Engineer: A tyrosine on a target loop sits against both chains of this antibody Fv. The target is the starch-binding CBM21 domain of Rhizopus oryzae glucoamylase 1.

Target sequence: ASIPSSASVQLDSYNYDGSTFSGKIYVKNIAYSKKVTVIYADGSDNWNNNGNTIAASYSAPISGSNYEYWTFSASINGIKEFYIKYEVSGKTYYDNNNSANYQVS

Starting design: VH: QVQLVQSGAEVKKPGASVKVSCKASGYTFTNLITHWVRQAPGQGLEWMGYIDPNYGEAKYAQNFQDRVTMTRDTSISTAYMELSRLRSDDTAVYYCARPDPDIEGDALEYWGQGTTVTVSS VL: DIVMSQSPSSLSASVGDRVTITCKSSQSLSYSEDGEQFLAWYQQKPGKSPKLLIYWASTRASGVPDRFSGSGSGTDFTLTISSLQPEDFATYYCQQYYHYPTFGQGTKLEIK

The two are predicted to dock like this:
């Protein structure tokens, strides 16, 4: 994906090889303290009351832009779909792929 | 009405610890970062760190990393800053402060009244 | 590690004067020339907590009189008081929030 024009958080890319789930996220630099979480459903489509989470970490600035790259990587035994939660300045933003979530194949 | 009310003045000896409280009201305490800033007599403002009260996670300025602990008790909407191994140059007014979600960023809109900590032998 | 330097460290001025205080940062406080400037100004009166005056370099906080204005970009910023009032004697601080917050050393304004 390309740098968003307005969304506060948006997936750039992901990869799952059956064991390691990883990806890159565009995050708008709204404030210094940010919390970015990937929330996923396991291979049986179980969200575990949204307890299936992976923390993303700051990776790099994007030159000339108010977006940064954040990345995540985790060993997980099965994932069917996911969305991204971004908490900053007392507000919560989501990238849920227009309510479809990101389907992992 | 947003308020940050801090604990009272403290007098400590070198080597002791001090724990300052900051009770929040007028907003949902867990929604916003609480910063700590100090000011030595006749000097400027020095950022010490923050606590994310929702997750209990803190980040500290490098100068304080080894001596400061920031915590909170969400049941009473209170943030705490504890500074250990006090030295005379820790004598200062200690402030809690928070940003405003509507203006975003880390400009600090609301400040506690300050807590004077005096470290002397 | 963004160092903020204020100038002057102190000044005296008369009621009605136009006063300018400058603040320089050790690196740019924006992601681009036209981007938001991560800079705030505070007023602090003796015995009181700091009061936010200006955020995003030029936006006045709620309830701040029109005589206070902020300007600048990149590394060079200015707080201007267009017509000084008796209640304006105070110490003024700039603060960056492009990264973890750091403050200038302050400018003490005395009214004569």
């Amino acid at each position: 994906a390309s740098i968003p024009s307005s969304a506060s958080v948006q997936l750039d890319s992901y990869n799952y090889d059956g064991s390691t789930f990883s990806g890159k996220i565009y995050v708008k630099n709204i404030a210094y303290s940010k919390k970015v979480t990937v929330i996923y459903a396991d291979g049986s489509d179980n969200w575990n009351n949204n307890g299936n989470t992976i923390a993303a970490s700051y990776s790099a600035p994007i030159s000339g832009s108010n977006y940064e790259y954040w990345t995540f990587s985790a060993s997980i035994n099965g994932i069917k779909e996911f969305y991204i939660k971004y908490e900053v300045s007392g507000k919560t933003y989501y990238d849920n792929n227009n309510s479809a979530n990101y389907q992992v194949s | 009405q947003v308020q940050l009310v801090q604990s009272g003045a403290e007098v400590k000896k070198p080597g002791a610890s001090v724990k300052v409280s900051c009770k929040a009201s007028g907003y949902t305490f867990t929604n916003l970062i609480t910063h700590w800033v100090r000011q030595a007599p006749g000097q400027g403002l020095e950022w010490m760190g923050y606590i994310d009260p929702n997750y209990g996670e803190a980040k500290y300025a490098q100068n304080f990393q080894d001596r400061v602990t920031m915590t909170r008790d969400t049941s009473i909407s209170t943030a705490y800053m504890e500074l250990s191994r006090l030295r005379s140059d820790d004598t200062a007014v200690y402030y809690c402060a928070r940003p405003d979600p509507d203006i975003e960023g880390d400009a600090l809109e609301y400040w506690g009244q300050g807590t004077t900590v005096t470290v002397s032998s | 590690d963004i160092v903020m330097s204020q100038s002057p460290s102190s000044l005296s001025a008369s009621v009605g004067d136009r006063v300018t205080i400058t603040c320089k940062s050790s690196q740019s406080l924006s992601y681009s020339e036209d981007g938001e400037q991560f800079l705030a100004w505070y007023q602090q009166k003796p015995g009181k907590s700091p009061k936010l005056l200006i955020y995003w370099a030029s936006t006045r906080a709620s309830g701040v009189p029109d005589r206070f204005s902020g300007s600048g970009s990149g590394t060079d910023f200015t707080l201007t008081i267009s017509s000084l009032q008796p209640e304006d004697f105070a110490t003024y601080y700039c603060q960056q929030y492009y990264h973890y917050p750091t403050f200038g050393q302050g400018t003490k304004l005395e009214i004569k």

Analyst: That tyrosine is target Y32. Binder residues carry VH or VL, the others are the target's, and numbering runs sequentially along each chain, not by an antibody scheme. All structures and binding changes here are computed, not measured.

Engineer: Is there any binding benefit from VH Y55D/G105I?

Analyst: None. It's predicted to be a large liability. VH Y55 in CDR-H2 rests against target K35 and E87 and hydrogen bonds to E87, while VH G105 in CDR-H3 makes a backbone hydrogen bond with target I30. This candidate has no reliable modelled pose, so its contacts are unknown. Aspartate might repel E87, and isoleucine might crowd the backbone pairing, but either swap could be responsible.

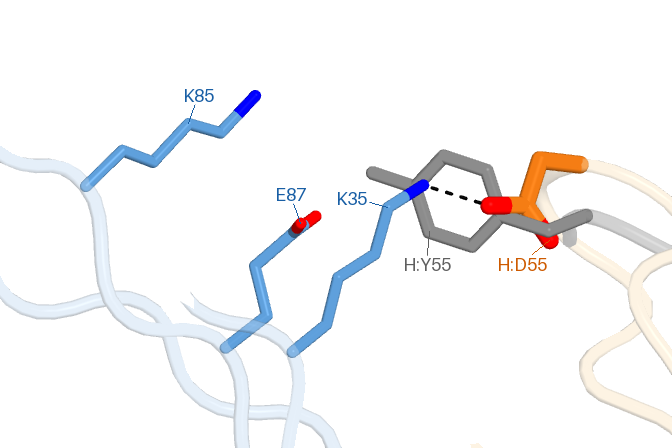
VH Y55D is shown with target K35, K85 and E87, with the old side chain gray, the new one orange and target residues blue. Dashes in these pictures mark polar contacts in a single prediction; a bond that most other predictions lack is treated as absent in the text.

Engineer: Can you tell me whether VL S30G/Y100A improves or worsens binding?

Analyst: It improves predicted binding greatly and becomes the best design so far. VL position 30 in CDR-L1 has no consistent target contact with either residue. In CDR-L3, VL A100 lies against target Y32, as the tyrosine does in the starting design. VH D106 gains packing against Y32 and VL F38 against target N29, while VL H99 loses its packing on Y32. Less bulk may let the target loop settle better, though neither swap can take sole credit.

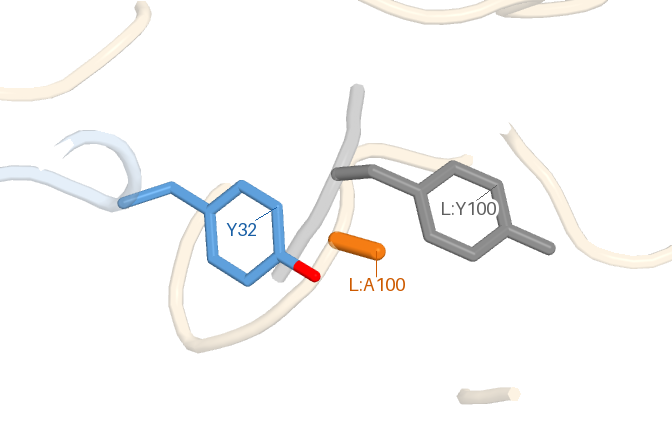
VL Y100A is shown with target Y32.

Engineer: Does adding VH Y50H/Y55H improve binding?

Analyst: No, it makes predicted binding much worse, so both tyrosines stay. In CDR-H2, VH Y50 covers target Y32 and S33 and hydrogen bonds to S33, while VH Y55 meets K35 and E87. The histidine version cannot be placed on the target with confidence. The smaller rings may fall short of those partners, at one position or both.

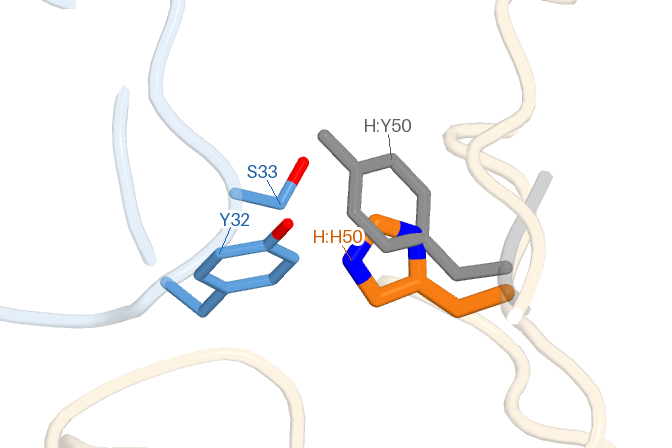
VH Y50H is shown with target Y32 and S33.

Engineer: How does VL H99R change affinity?

Analyst: It probably raises it, by the prediction, and this is now the best design so far. VL H99 in CDR-L3 only grazes target Y32. Arginine reaches the target's strands, forming a salt bridge with E68 and both packing against and hydrogen bonding to Y58. Its length and broad, charged tip plausibly suit that pair. Elsewhere, VH D106 replaces VH Y50 as a hydrogen bond partner of target S33, VH E104 meets S89, and VL P101 meets Y32.

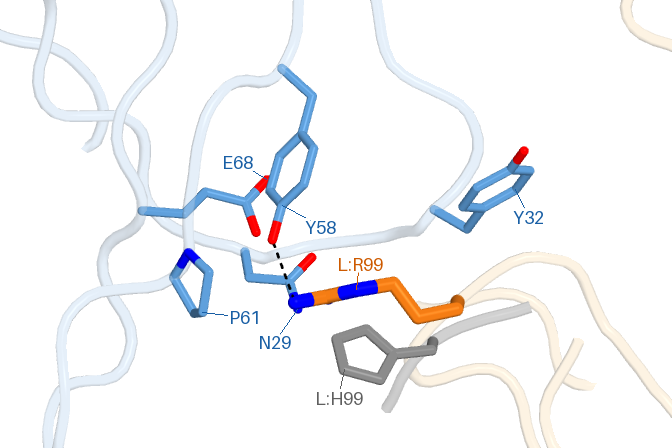
VL H99R is shown with target N29, Y32, Y58, P61 and E68.

Engineer: Might VL R99L make this a weaker binder?

Analyst: Yes, a weaker one in the model, so arginine stays. Leucine just brushes target Y32 and gives up the contacts with Y58 and E68, presumably because it is shorter and has no polar tip. New contacts between VL Y31 and target N29 apparently don't make up the difference.

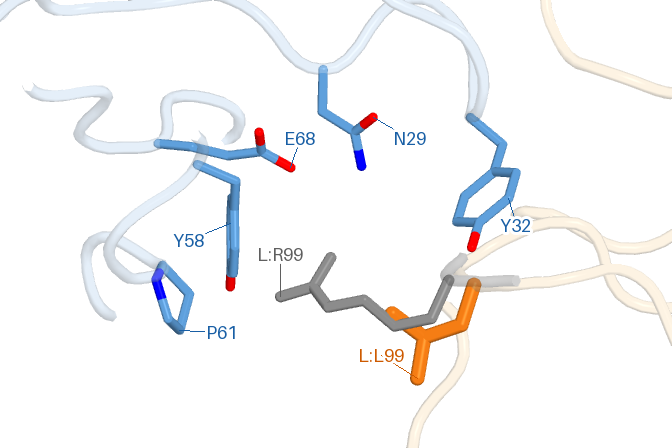
VL R99L is shown with target N29, Y32, Y58, P61 and E68.

Engineer: Does VH I33V/N54K make it a weaker binder?

Analyst: No, a stronger one is predicted, and both swaps join the best design so far. In CDR-H1, valine keeps isoleucine's contact with target S33. In CDR-H2, VH N54 hardly reaches target E87, whereas lysine forms a salt bridge with it. VH L32 also comes to rest against target S89. The new charge pair is an appealing explanation, but no candidate separates it from the valine.

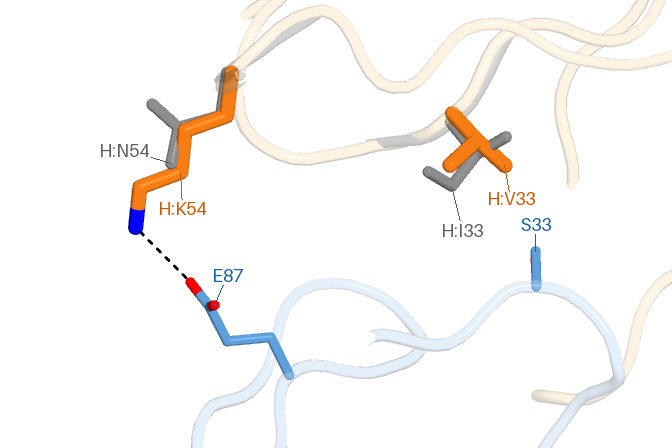
VH I33V/N54K is shown with target S33 and E87.

Engineer: Any binding benefit from VH L32T/E57W?

Analyst: None. It's a predicted liability, and neither swap is kept. Threonine in CDR-H1 loses the contact VH L32 has with target S89. In CDR-H2, tryptophan lies against target K35 and A55 but cannot reproduce glutamate's salt bridge to K35. The bridge from VH E104 to target K91 disappears too. Lost charge pairing may outweigh the added packing, although the two swaps' effects are entangled.

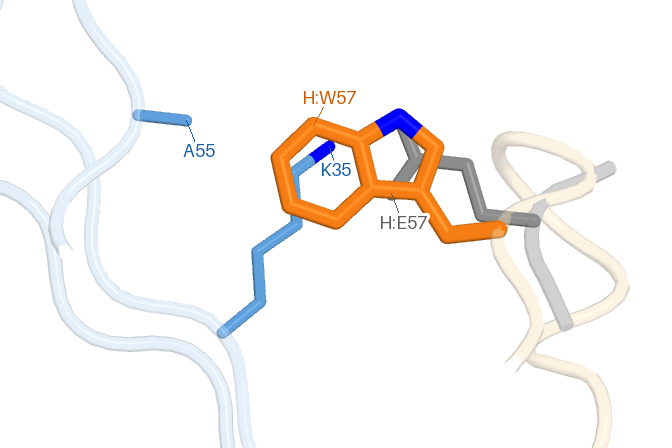
VH E57W is shown with target K35 and A55.

Engineer: Does VH P101Q improve or worsen binding?

Analyst: Neither; it looks neutral in the model, so proline stays. VH P101 in CDR-H3 skims target S89 and K91. Glutamine sits against target G90 and hydrogen bonds to its backbone, and VH L32 also gains contact with G90. The contacts alone don't explain why no benefit follows.

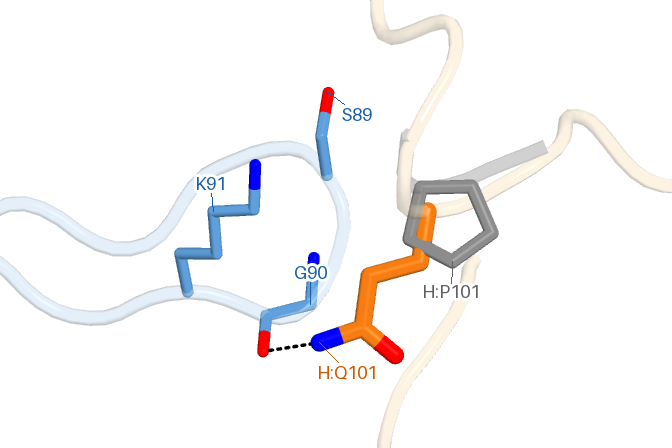
VH P101Q is shown with target S89, G90 and K91.

Engineer: Does VH E57Q improve binding?

Analyst: No, it makes predicted binding worse, and glutamate remains. The salt bridge to target K35 becomes a hydrogen bond, while VH Y55 picks up a hydrogen bond to target K85. Glutamine is nearly the same shape as glutamate but neutral, so this single swap suggests that the negative charge itself matters opposite K35.

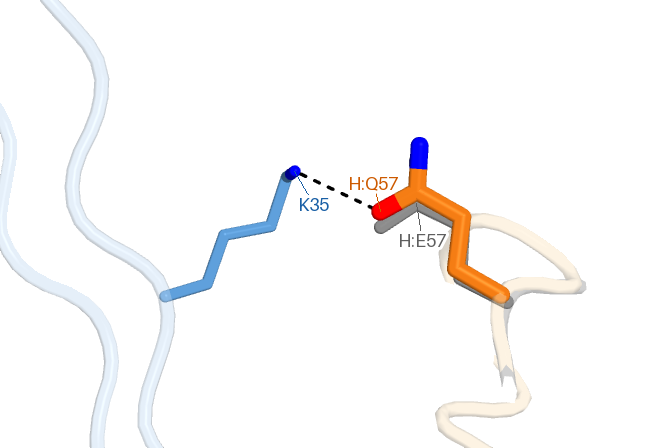
VH E57Q is shown with target K35.

Engineer: How does VH E104L change affinity?

Analyst: It is expected to lower it sharply, so the swap is dropped. VH E104 in CDR-H3 nestles against target I30 and S89 and forms a salt bridge with K91. Leucine touches I30 and K91 but offers nothing to the lysine's charge. That loss probably dominates, despite new backbone hydrogen bonds from VH G105 to target S89 and from VL Y98 to target N29.

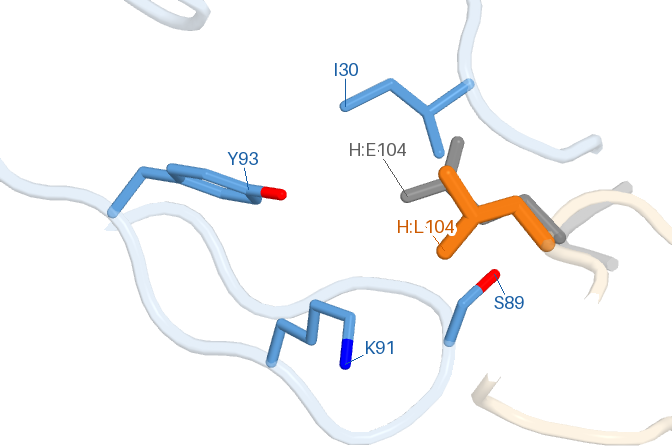
VH E104L is shown with target I30, S89, K91 and Y93.

Engineer: I wonder whether VL Y98S makes this a weaker binder.

Analyst: Not weaker, just about equivalent in the prediction, and tyrosine stays. VL Y98 in CDR-L3 has only a glancing contact with target N29, and the serine version makes a backbone hydrogen bond to it. VL R99 gains packing against target Y32 but also sits near the like charge of target K34. These effects may cancel, or this side chain may matter little.

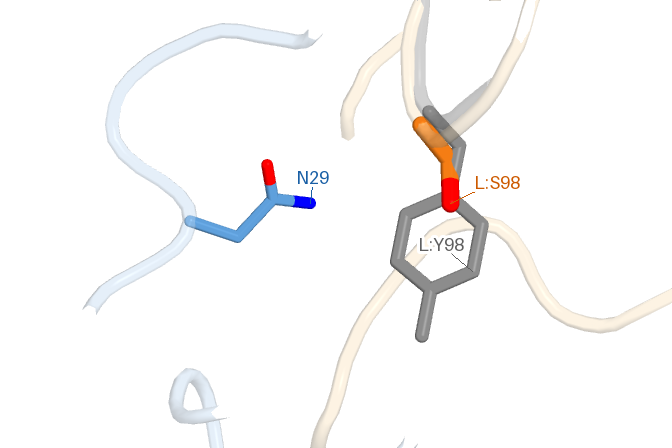
VL Y98S is shown with target N29.

Engineer: Does VH N31F/VL R99I make it a weaker binder?

Analyst: Yes, weaker as modelled, so neither swap is carried forward. VH N31 in CDR-H1 scarcely meets target G90, while the phenylalanine version pairs with it backbone to backbone. In the best design so far, VL R99 now only brushes target N29, Y32, Y58 and E68, so its salt bridge is uncertain. Isoleucine keeps just a faint contact with Y32. Packing also disappears between VH V33 and target S33, VH E104 and S89, and VH D106 and Y32. The result echoes VL R99L, but the VH swap may contribute.

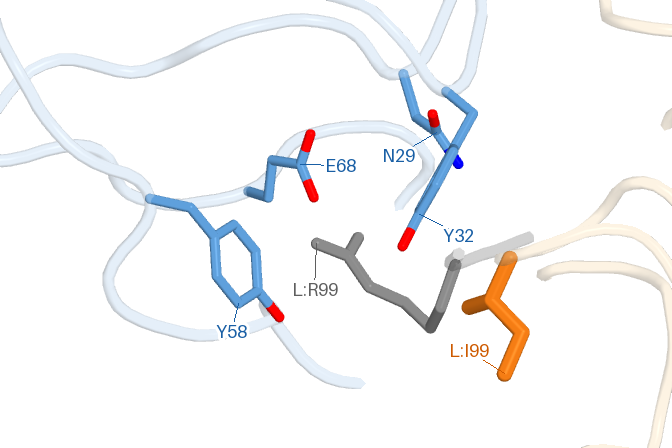
VL R99I is shown with target N29, Y32, Y58 and E68.

Engineer: Is there any benefit from VH E104D/VL Y97I?

Analyst: None. It's a liability for predicted binding and is set aside. The shorter aspartate keeps the salt bridge to target K91 and the contact with I30, but loses S89. VL position 97 in CDR-L3 only grazes target Y32 with either residue. VH L32 also loses its packing on S89, and VH D106 its packing on Y32. Keeping the charge may explain why the setback is milder than with VH E104L, though the remaining cost could come from either swap.

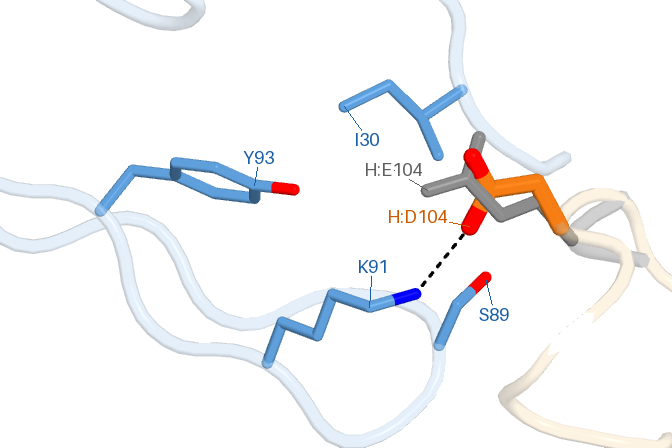
VH E104D is shown with target I30, S89, K91 and Y93.

Engineer: Can you tell me whether VH E104Y improves or worsens binding?

Analyst: It worsens predicted binding greatly, so glutamate stays. Tyrosine touches the same target residues, I30, S89 and K91, but makes no salt bridge. VH K59 gains a hydrogen bond to target Y32 without rescuing the candidate. Together with the leucine result, this suggests that filling the space cannot replace an acid beside K91.

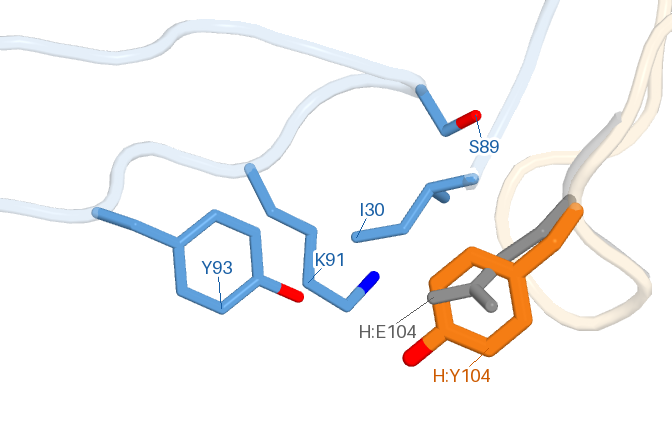
VH E104Y is shown with target I30, S89, K91 and Y93.

Engineer: Does VL Y31H/R99K improve binding?

Analyst: No, computed binding is worse, and neither swap is kept. VL Y31 in CDR-L1 lies against target S65 and N66. Histidine keeps both contacts, adds packing on N29, and hydrogen bonds to N29 and the S65 backbone. Of arginine's light contacts, lysine retains only target Y32. The contacts don't readily explain the decline. Positive charge alone may be insufficient at VL position 99, or the histidine may carry a cost.

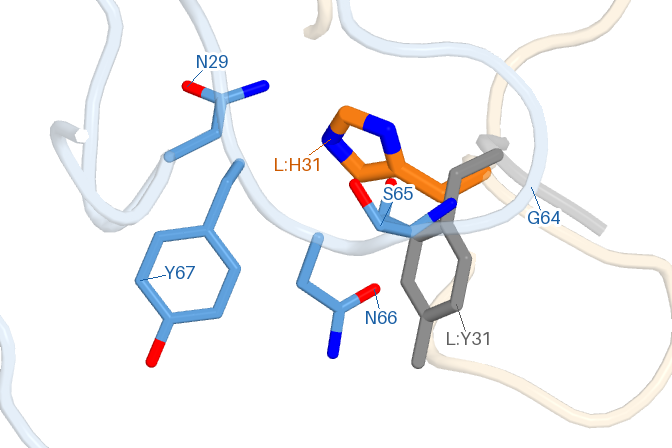
VL Y31H is shown with target N29, G64, S65, N66 and Y67.

Engineer: Which design ranks highest overall?

Analyst: The one carrying VH I33V/N54K and VL S30G/H99R/Y100A. It is predicted to bind far better than the starting design, and its interface is modelled with confidence.

Its sequence is: VH: QVQLVQSGAEVKKPGASVKVSCKASGYTFTNLVTHWVRQAPGQGLEWMGYIDPKYGEAKYAQNFQDRVTMTRDTSISTAYMELSRLRSDDTAVYYCARPDPDIEGDALEYWGQGTTVTVSS VL: DIVMSQSPSSLSASVGDRVTITCKSSQSLGYSEDGEQFLAWYQQKPGKSPKLLIYWASTRASGVPDRFSGSGSGTDFTLTISSLQPEDFATYYCQQYYRAPTFGQGTKLEIK

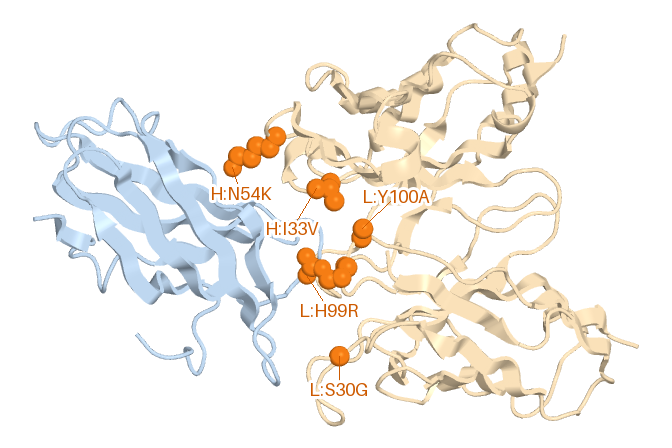
The whole final complex is shown with the target pale blue, the binder pale orange and the side chains that differ from the start as orange spheres.

Engineer: So what does this target want from a binder?

Analyst: The predictions favor matching the charges on its strands. The clearest cases are glutamate at VH 104 opposite target K91 and glutamate at VH 57 opposite K35. Lysine at VH 54 opposite E87 fits the pattern, though its support comes from a paired swap.

Around target Y32 and S33, they favor a cradle of aromatic and compact side chains: VH W47, VH Y50, VH V33, VH D106, VL A100 and VL P101. They also favor keeping VH Y55 against K35 and E87, and VH G105 at the I30 backbone, although these are only changed in pairs. Arginine is the preferred residue at VL 99, even though its contacts with target Y58 and E68 vary between models.

They argue against replacing either glutamate with a neutral side chain, putting an aliphatic one at VL 99, or shrinking VH Y50 and VH Y55 together. In these models, extra packing or hydrogen bonding does not repay a lost salt bridge to target K35 or K91.